The target is a glycosyltransferase from an unclassified Microcoleus, possibly just one domain of it.

Target sequence: MKEEQLQKVALTITHAGMNTTLESLSYGVPLVAIPVANDQPGIAARIAYTGVGEVVSLKELSVAKLRSTIETVLTQDSYKQRAIQMQGGSSSLMSLP

Starting minibinder: MTDKELAKRLAKRLAERGAFIKITEDGDVIFEGFSPEEKEEFLEFLAEVLEKYKKYIEEKRKQ

Modelled complex:
């Protein structure tokens, strides 16, 4: 069951904490980030800049915005391709500001 | 009751340590740090996106 049903994750939705972000990228998983506080806005900006995901700010936050953002990241192959590129390297470029 | 209020509740829950939502390649959803009632509520809001994603996966198989 587990071997045939690899629980491959297609998308992580998170507040853009460093640990969760790096974990997702280590598996080649793109992100939708909703930054709230601390270092999250900076991490979220990197997610968007590198093309591994998209950001929904608290000001823009709505169910409709979140749905459209999730759909975009899930159905545009570029996000996954970029996340895989980050996985394959040491990830040093994105893990250190 | 606005969509914005519901989305803000989602953001507040995601801000809790260790919380996340993941969508699988089969269109299933994994929640961490959510109550069963919250999971059901947010699954309802995700339903439309998950349906579109499942159709996208199916179309990709044909290509």
């Amino acid at each position: 069951m587990k071997e045939e049903q690899l629980q491959k994750v297609a998308l992580t939705i998170t507040h853009a904490g460093m640990n969760t972000t790096l974990e997702s990228l280590s598996y080649g998983v793109p992100l939708v980030a909703i930054p709230v506080a601390n270092d999250q806005p900076g991490i979220a900006a990197r997610i968007a800049y590198t093309g591994v995901g998209e950001v929904v700010s608290l000001k823009e936050l709505s169910v409709a915005k979140l749905r459209s953002t999730i759909e975009t990241v899930l159905t545009q192959d570029s996000y996954k391709q970029r996340a895989i590129q980050m996985q394959g390297g040491s990830s040093s470029l994105m893990s250190l500001p | 009751m606005t969509d914005k209020e519901l989305a803000k509740r989602l953001a507040k829950r995601l801000a809790e340590r260790g919380a996340f939502i993941k969508i699988t390649e089969d269109g299933d959803v994994i929640f961490e740090g959510f109550s069963p009632e919250e999971k059901e509520e947010f699954l309802e809001f995700l339903a439309e996106v998950l349906e579109k994603y499942k159709k996208y996966i199916e179309e990709k198989r044909k290509q």

All structures and binding effects here are computed rather than measured, so they may be mistaken.

Q: What does Y53I do in the binder's second helix?

A: It is predicted to weaken binding. The tyrosine rests against target Ala10 and Leu74, whereas isoleucine meets Ile70 instead, and binder Ile23 and Val49 lose contacts too. A shorter, branched side chain probably cannot fill the ring's space. The starting design remains the reference, the design to beat.

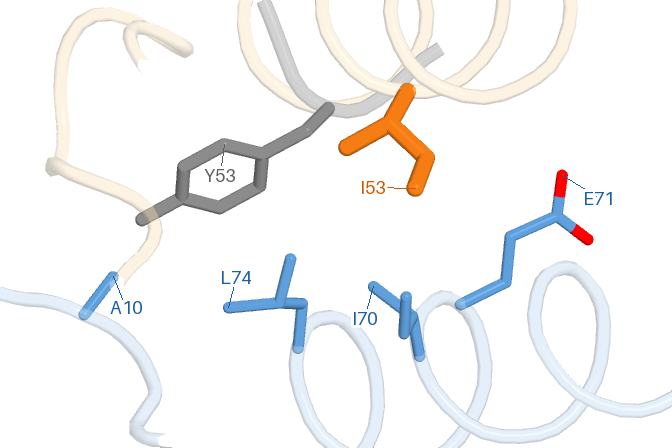
Y53I beside target Ala10, Ile70, Glu71 and Leu74, with the old side chain in gray, the new one in orange and target residues in blue. Only one of the repeated predictions is pictured each time, with dashes for its possible hydrogen bonds; some don't hold up in repeat predictions, and the text doesn't count them.

Q: How does K4M+E25Q, in the first helix and a loop, compare?

A: Predicted binding is about the same, and neither replacement is kept. Binder Lys4 had only a glancing contact with target Leu61 to lose. Gln25 retains the glutamate's contacts with target Lys8 and Ala10, including a backbone hydrogen bond to Lys8 that needs no charged side chain.

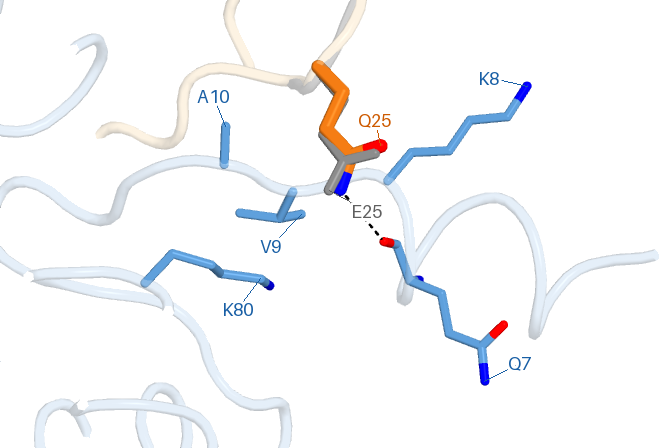
E25Q with target Lys8, Val9 and Ala10.

Q: What about A15Q, a longer, polar side chain in the first helix?

A: The computed effect is neutral. Glutamine keeps alanine's contact with target Val36, reaches His15 and forms a hydrogen bond to Gln40. The cost of ordering a flexible side chain may cancel those gains. Alanine stays.

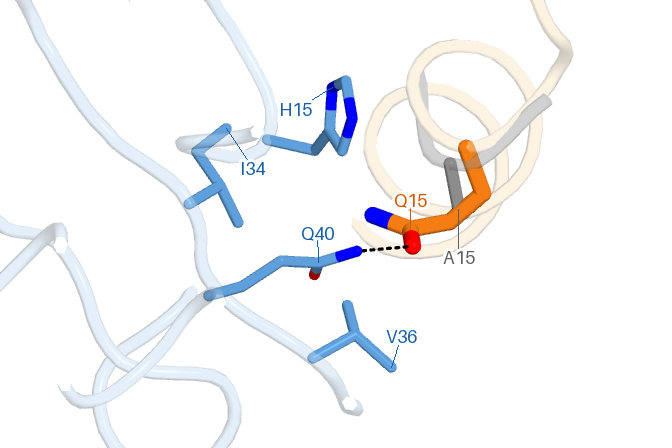
A15Q among target His15, Ile34, Val36 and Gln40.

Q: Does F20I, in the first strand, make a difference?

A: Predicted binding hardly moves, so the reference stands. The phenylalanine only grazes target Ile13. Isoleucine settles against target Thr20, but binder Lys22 loses its contact with target Thr12, which looks like an even trade.

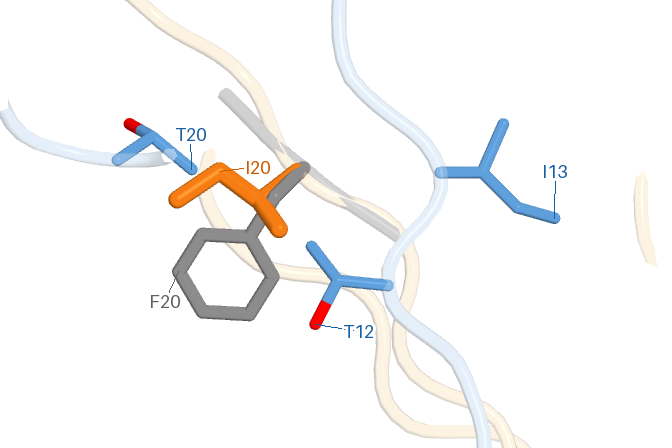
F20I near target Thr12, Ile13 and Thr20.

Q: What comes of K8A+K60R, one replacement in each helix?

A: This variant is computed to bind much like the reference and is set aside. Binder position 8 merely brushes target Leu61 with either residue. At position 60, arginine preserves the positive charge and the salt bridge to target Asp77.

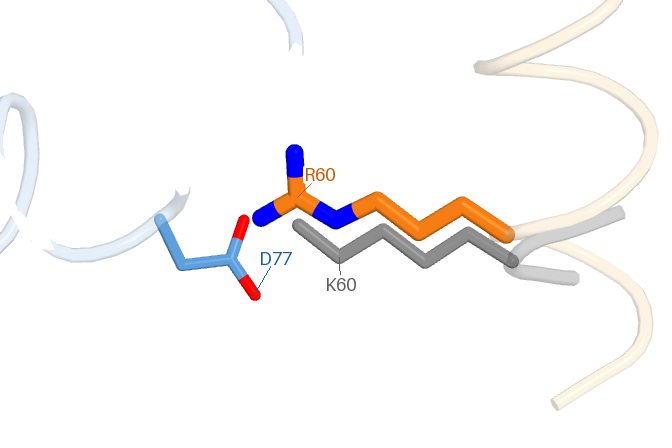
K60R opposite target Asp77.

Q: How does L14M+K22R, in the first helix and first strand, fare?

A: The pair is predicted to strengthen binding and becomes the reference. Binder Leu14 makes a backbone hydrogen bond to target His15, while Met14 instead lies along Ile13, Thr14 and His15. Binder Arg22 keeps the lysine's contacts with target Val9 and Thr12, adding contact with Leu6, a hydrogen bond to Thr12 and a salt bridge to Glu23. Binder Phe20 also meets target Thr20.

Methionine's flexibility and arginine's long reach and broad charged tip may both suit this surface, but the variant does not separate their contributions.

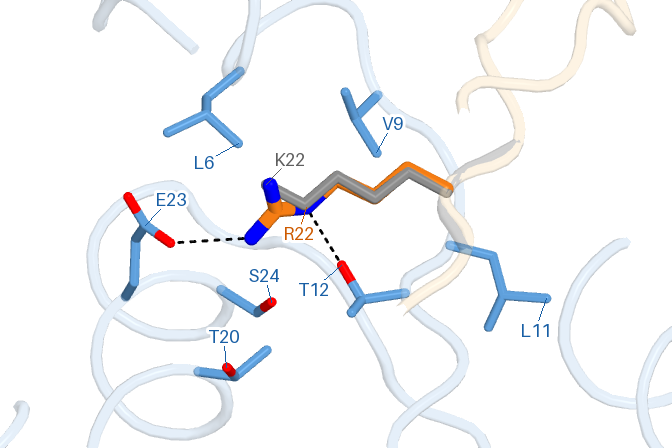
K22R with target Leu6, Val9, Thr12 and Glu23.

Q: What happens with A11V+F45M, in the first and second helices?

A: The combination is computed to be favorable, and both replacements carry forward. Binder Ala11 only skims a hydrophobic patch, where the larger valine presses against target Ile34 and Leu61. Met45 keeps the phenylalanine's contact with target Val63 and backbone hydrogen bond to Arg67, but gives up Leu66. Binder Lys4 gains a contact with target Ser62. Better filling of the patch is a plausible cause, though neither replacement is tested alone.

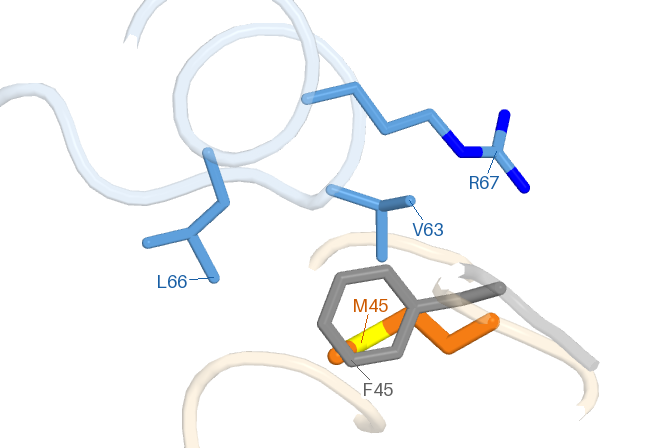
F45M beside target Val63, Leu66 and Arg67.

Q: And F20Y, which adds a hydroxyl to a ring in the first strand?

A: No real change in binding is predicted. Either ring leans on target Thr20, and the hydroxyl finds no steady hydrogen bond across the interface. The reference keeps Phe20.

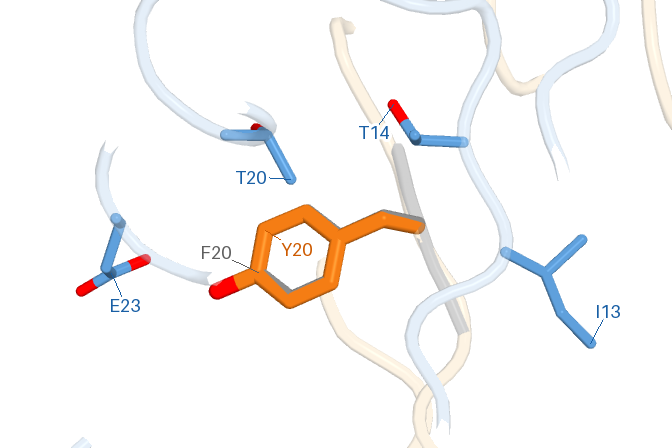
F20Y near target Ile13, Thr14, Thr20 and Glu23.

Q: Where does L10N+V49P, again one in each helix, lead?

A: It is computed to be unfavorable and is dropped. Asn10 loses the leucine's faint contact with target Leu66, while Pro49 meets target Arg67, Ile70 and Glu71 just as valine does. Other contacts shift in both directions. The cause may lie in the binder's own fold, since proline disrupts helical hydrogen bonding and asparagine is a poor stand-in for a hydrophobic leucine.

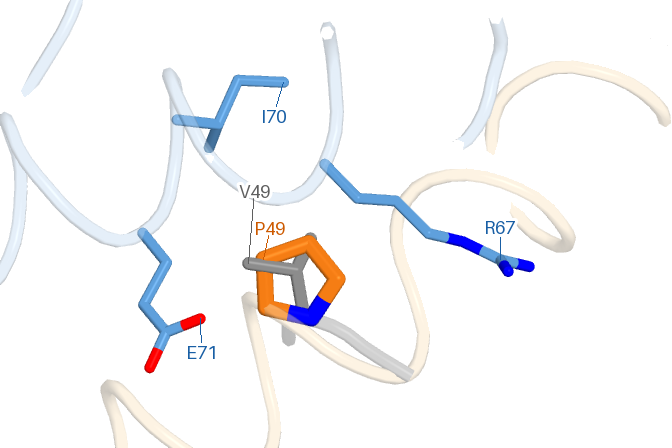
V49P facing target Arg67, Ile70 and Glu71.

Q: How does L10I do on its own in the first helix?

A: Binding is predicted to weaken, so Leu10 stays. Both isomers scarcely reach target Leu66. Elsewhere some contacts appear, but binder Glu48 loses a salt bridge to target Arg67, and binder Lys4 leaves target Ser62. The contacts at position 10 do not explain the result; leucine may simply support the helix better.

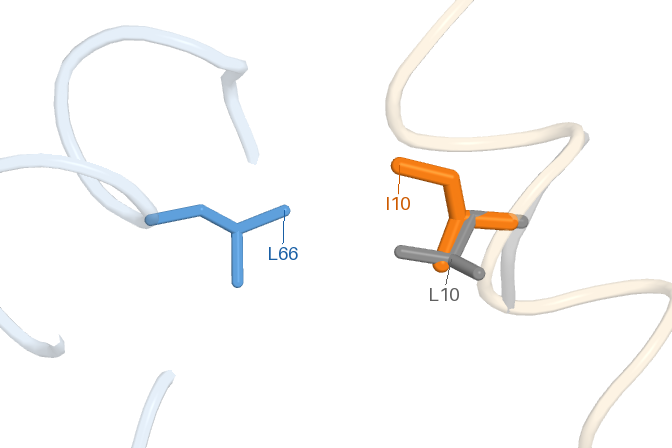
L10I with target Leu66.

Q: What is the effect of I21G+Y53F, in the first strand and second helix?

A: The computed effect is unfavorable, and the reference holds. Gly21 keeps the backbone hydrogen bond to target Ile13 but loses the isoleucine's packing against it. Phe53 preserves the tyrosine's contacts with target Ala10 and Leu74. Glycine, which also tends to loosen strands, is the likelier cause, although a role for the missing hydroxyl cannot be excluded.

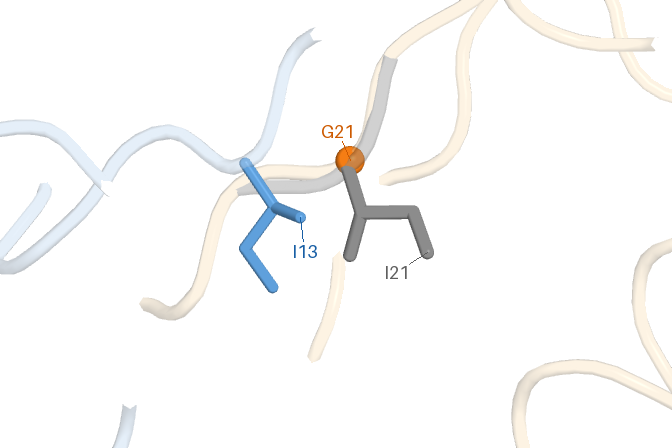
I21G opposite target Ile13.

Q: What does D3N+A7G do near the start of the first helix?

A: Together they are predicted to weaken binding, and neither is kept. Binder Asp3 sits against target Val63, and binder Ala7 against target Leu61 and Ser62. Their replacements manage only faint contact with Val63 and Leu61, respectively. Lost packing and glycine's low helix propensity could both contribute.

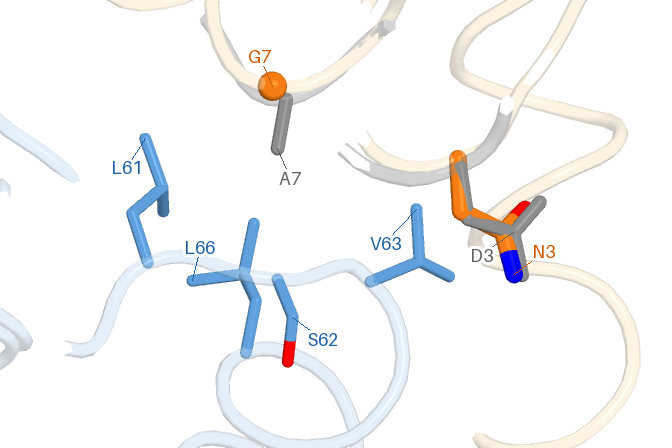
A7G and D3N with target Leu61, Ser62, Val63 and Leu66.

Q: How about A7M in the same helix?

A: This replacement is predicted to strengthen binding and joins the reference. Methionine keeps alanine's contacts with target Leu61 and Ser62 and extends to Val63 and Leu66. A long, flexible nonpolar chain seems to cover hydrophobic surface that smaller residues cannot reach.

Its neighbors adjust as well. Binder Val11 trades target Ile34 for Val36 and Leu58, binder Met14 picks up Ile34, and binder Lys4 and Leu6 lose contacts.

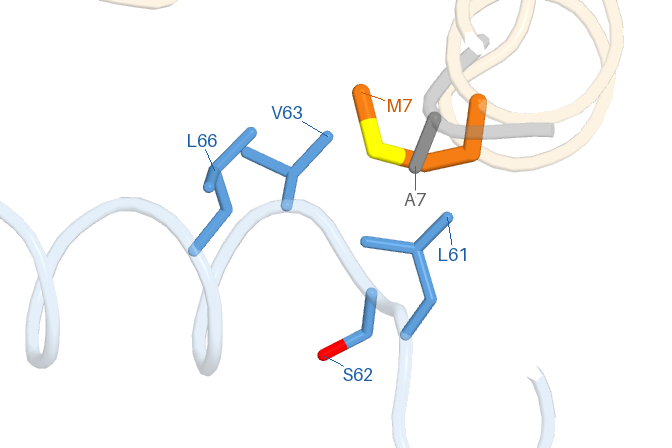
A7M among target Leu61, Ser62, Val63 and Leu66.

Q: What follows from T24W+Y56T, in the first strand and second helix?

A: The variant is computed to be unfavorable and is discarded. Binder Thr24 hardly engages the target, while tryptophan spreads across target Lys2, Gln5, Lys8 and Val9. Thr56, however, loses the tyrosine's packing against target Thr75 and its hydrogen bonds to the Thr75 backbone and Asp77. Binder Ile30 also parts from target Met1. These losses may outweigh the tryptophan's largely polar new neighbors, or the bulky ring may carry its own cost.

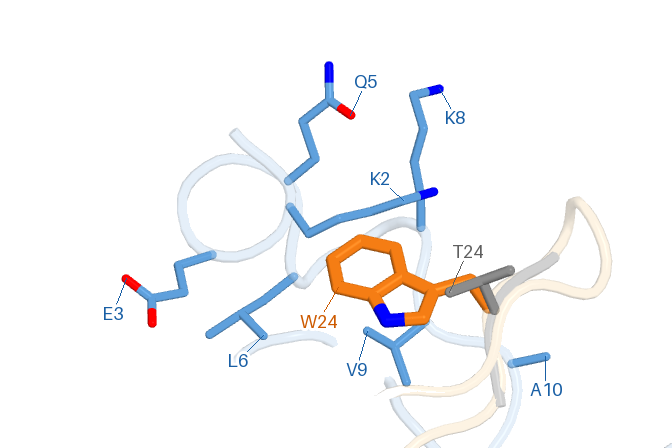
T24W with target Lys2, Gln5, Lys8 and Val9.

Q: Does I30R+E44D, in the second strand and second helix, shift anything?

A: Predicted binding stays level, and the reference is unchanged. Arg30 exchanges the isoleucine's contact with target Met1 for a light touch on Val9. The shorter Asp44 loses the glutamate's marginal contact with target Arg67. Both contacts appear peripheral.

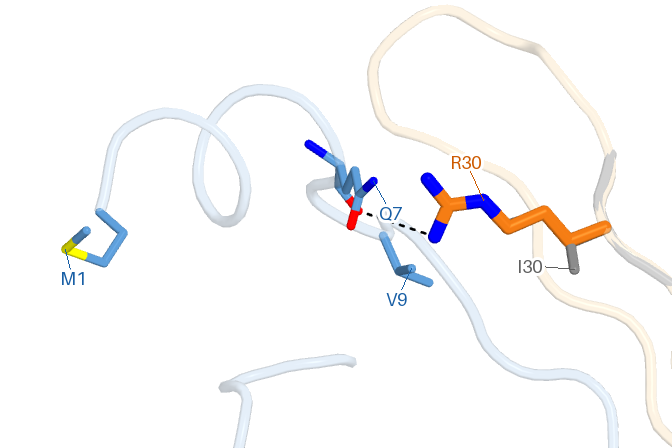
I30R near target Met1, Gln7 and Val9.

Q: What does R22G do in the first strand?

A: It is predicted to weaken binding, so Arg22 is retained. Glycine gives up the salt bridge to target Glu23, the hydrogen bond to Thr12 and the close contacts with Leu6, Val9 and Thr12. Binder Phe20 picks up target Leu6 and Thr12, apparently without making up the loss. The arginine side chain probably matters, though glycine may also make the strand too flexible.

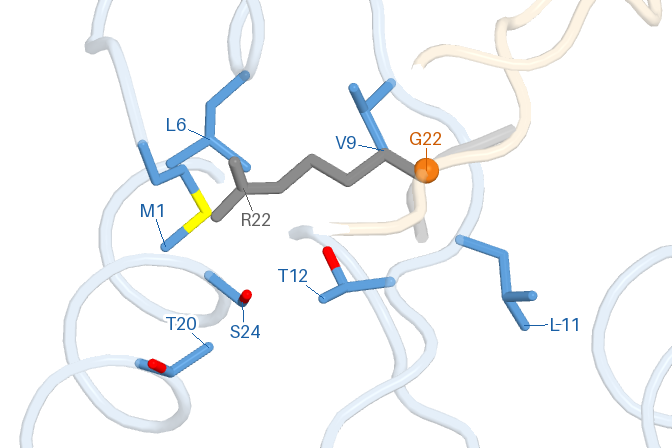
R22G with target Leu6, Val9, Leu11 and Thr12.

Q: How does Y56I, in the second helix, turn out?

A: Computed binding is essentially unchanged, and the replacement is not adopted. Isoleucine loses the tyrosine's hydrogen bonds but still rests on target Thr75. Since the earlier threonine loses that contact as well, packing may count for more here than hydrogen bonding, although that variant also carries T24W.

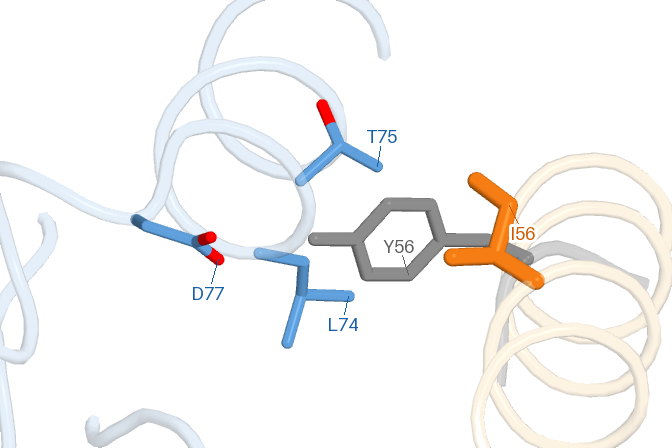
Y56I beside target Leu74, Thr75 and Asp77.

The best design overall carries A7M+A11V+L14M+K22R+F45M. Its predicted binding is far better than the starting design's, and its interface is modelled with confidence.

Final sequence: MTDKELMKRLVKRMAERGAFIRITEDGDVIFEGFSPEEKEEFLEMLAEVLEKYKKYIEEKRKQ

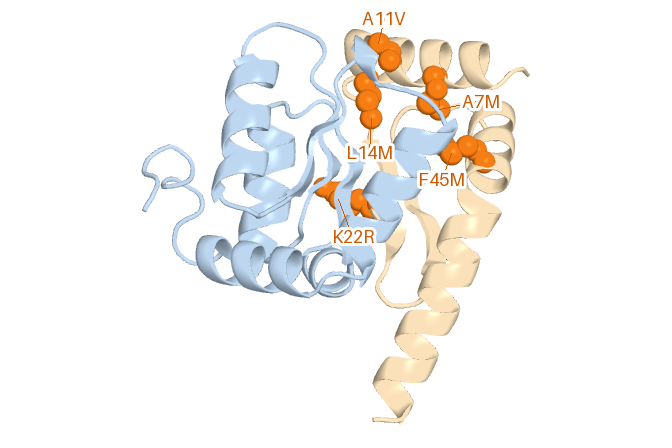
The whole final complex, with the target in pale blue, the binder in pale orange and side chains that differ from the start as orange spheres.

For this target, the predictions favor a binder whose first helix presents a well-filled nonpolar face. Methionine at position 7, reaching target Leu61, Val63 and Leu66, has the most direct support. Binder Val11, against target Val36 and Leu58, and binder Met14, against target Ile13 through His15 and Ile34, fit the same pattern, though each arrives with another replacement.

The binder's first strand and the adjoining loop pair with the target through backbone hydrogen bonds from positions 21, 23 and 25. Here the favored design has strand-friendly isoleucines at 21 and 23, and an arginine at 22 that reaches target Thr12 and Glu23. In its second helix, Met45 and Val49 supply nonpolar contacts, position 53 appears to prefer an aromatic ring against target Leu74, and position 56 accepts tyrosine or isoleucine against target Thr75. Positive charges at 52 and 60 meet target Glu71 and Asp77.

The predictions argue against glycine at binder position 22 and isoleucine at 10 or 53. With less certainty, because the replacements come in pairs, they also discourage glycine at 7 or 21, asparagine at 10, proline at 49 and threonine at 56. Extra contacts alone do not guarantee a gain: the predictions favor side chains that fill hydrophobic patches or meet a complementary charge while keeping the binder's helices and strands intact.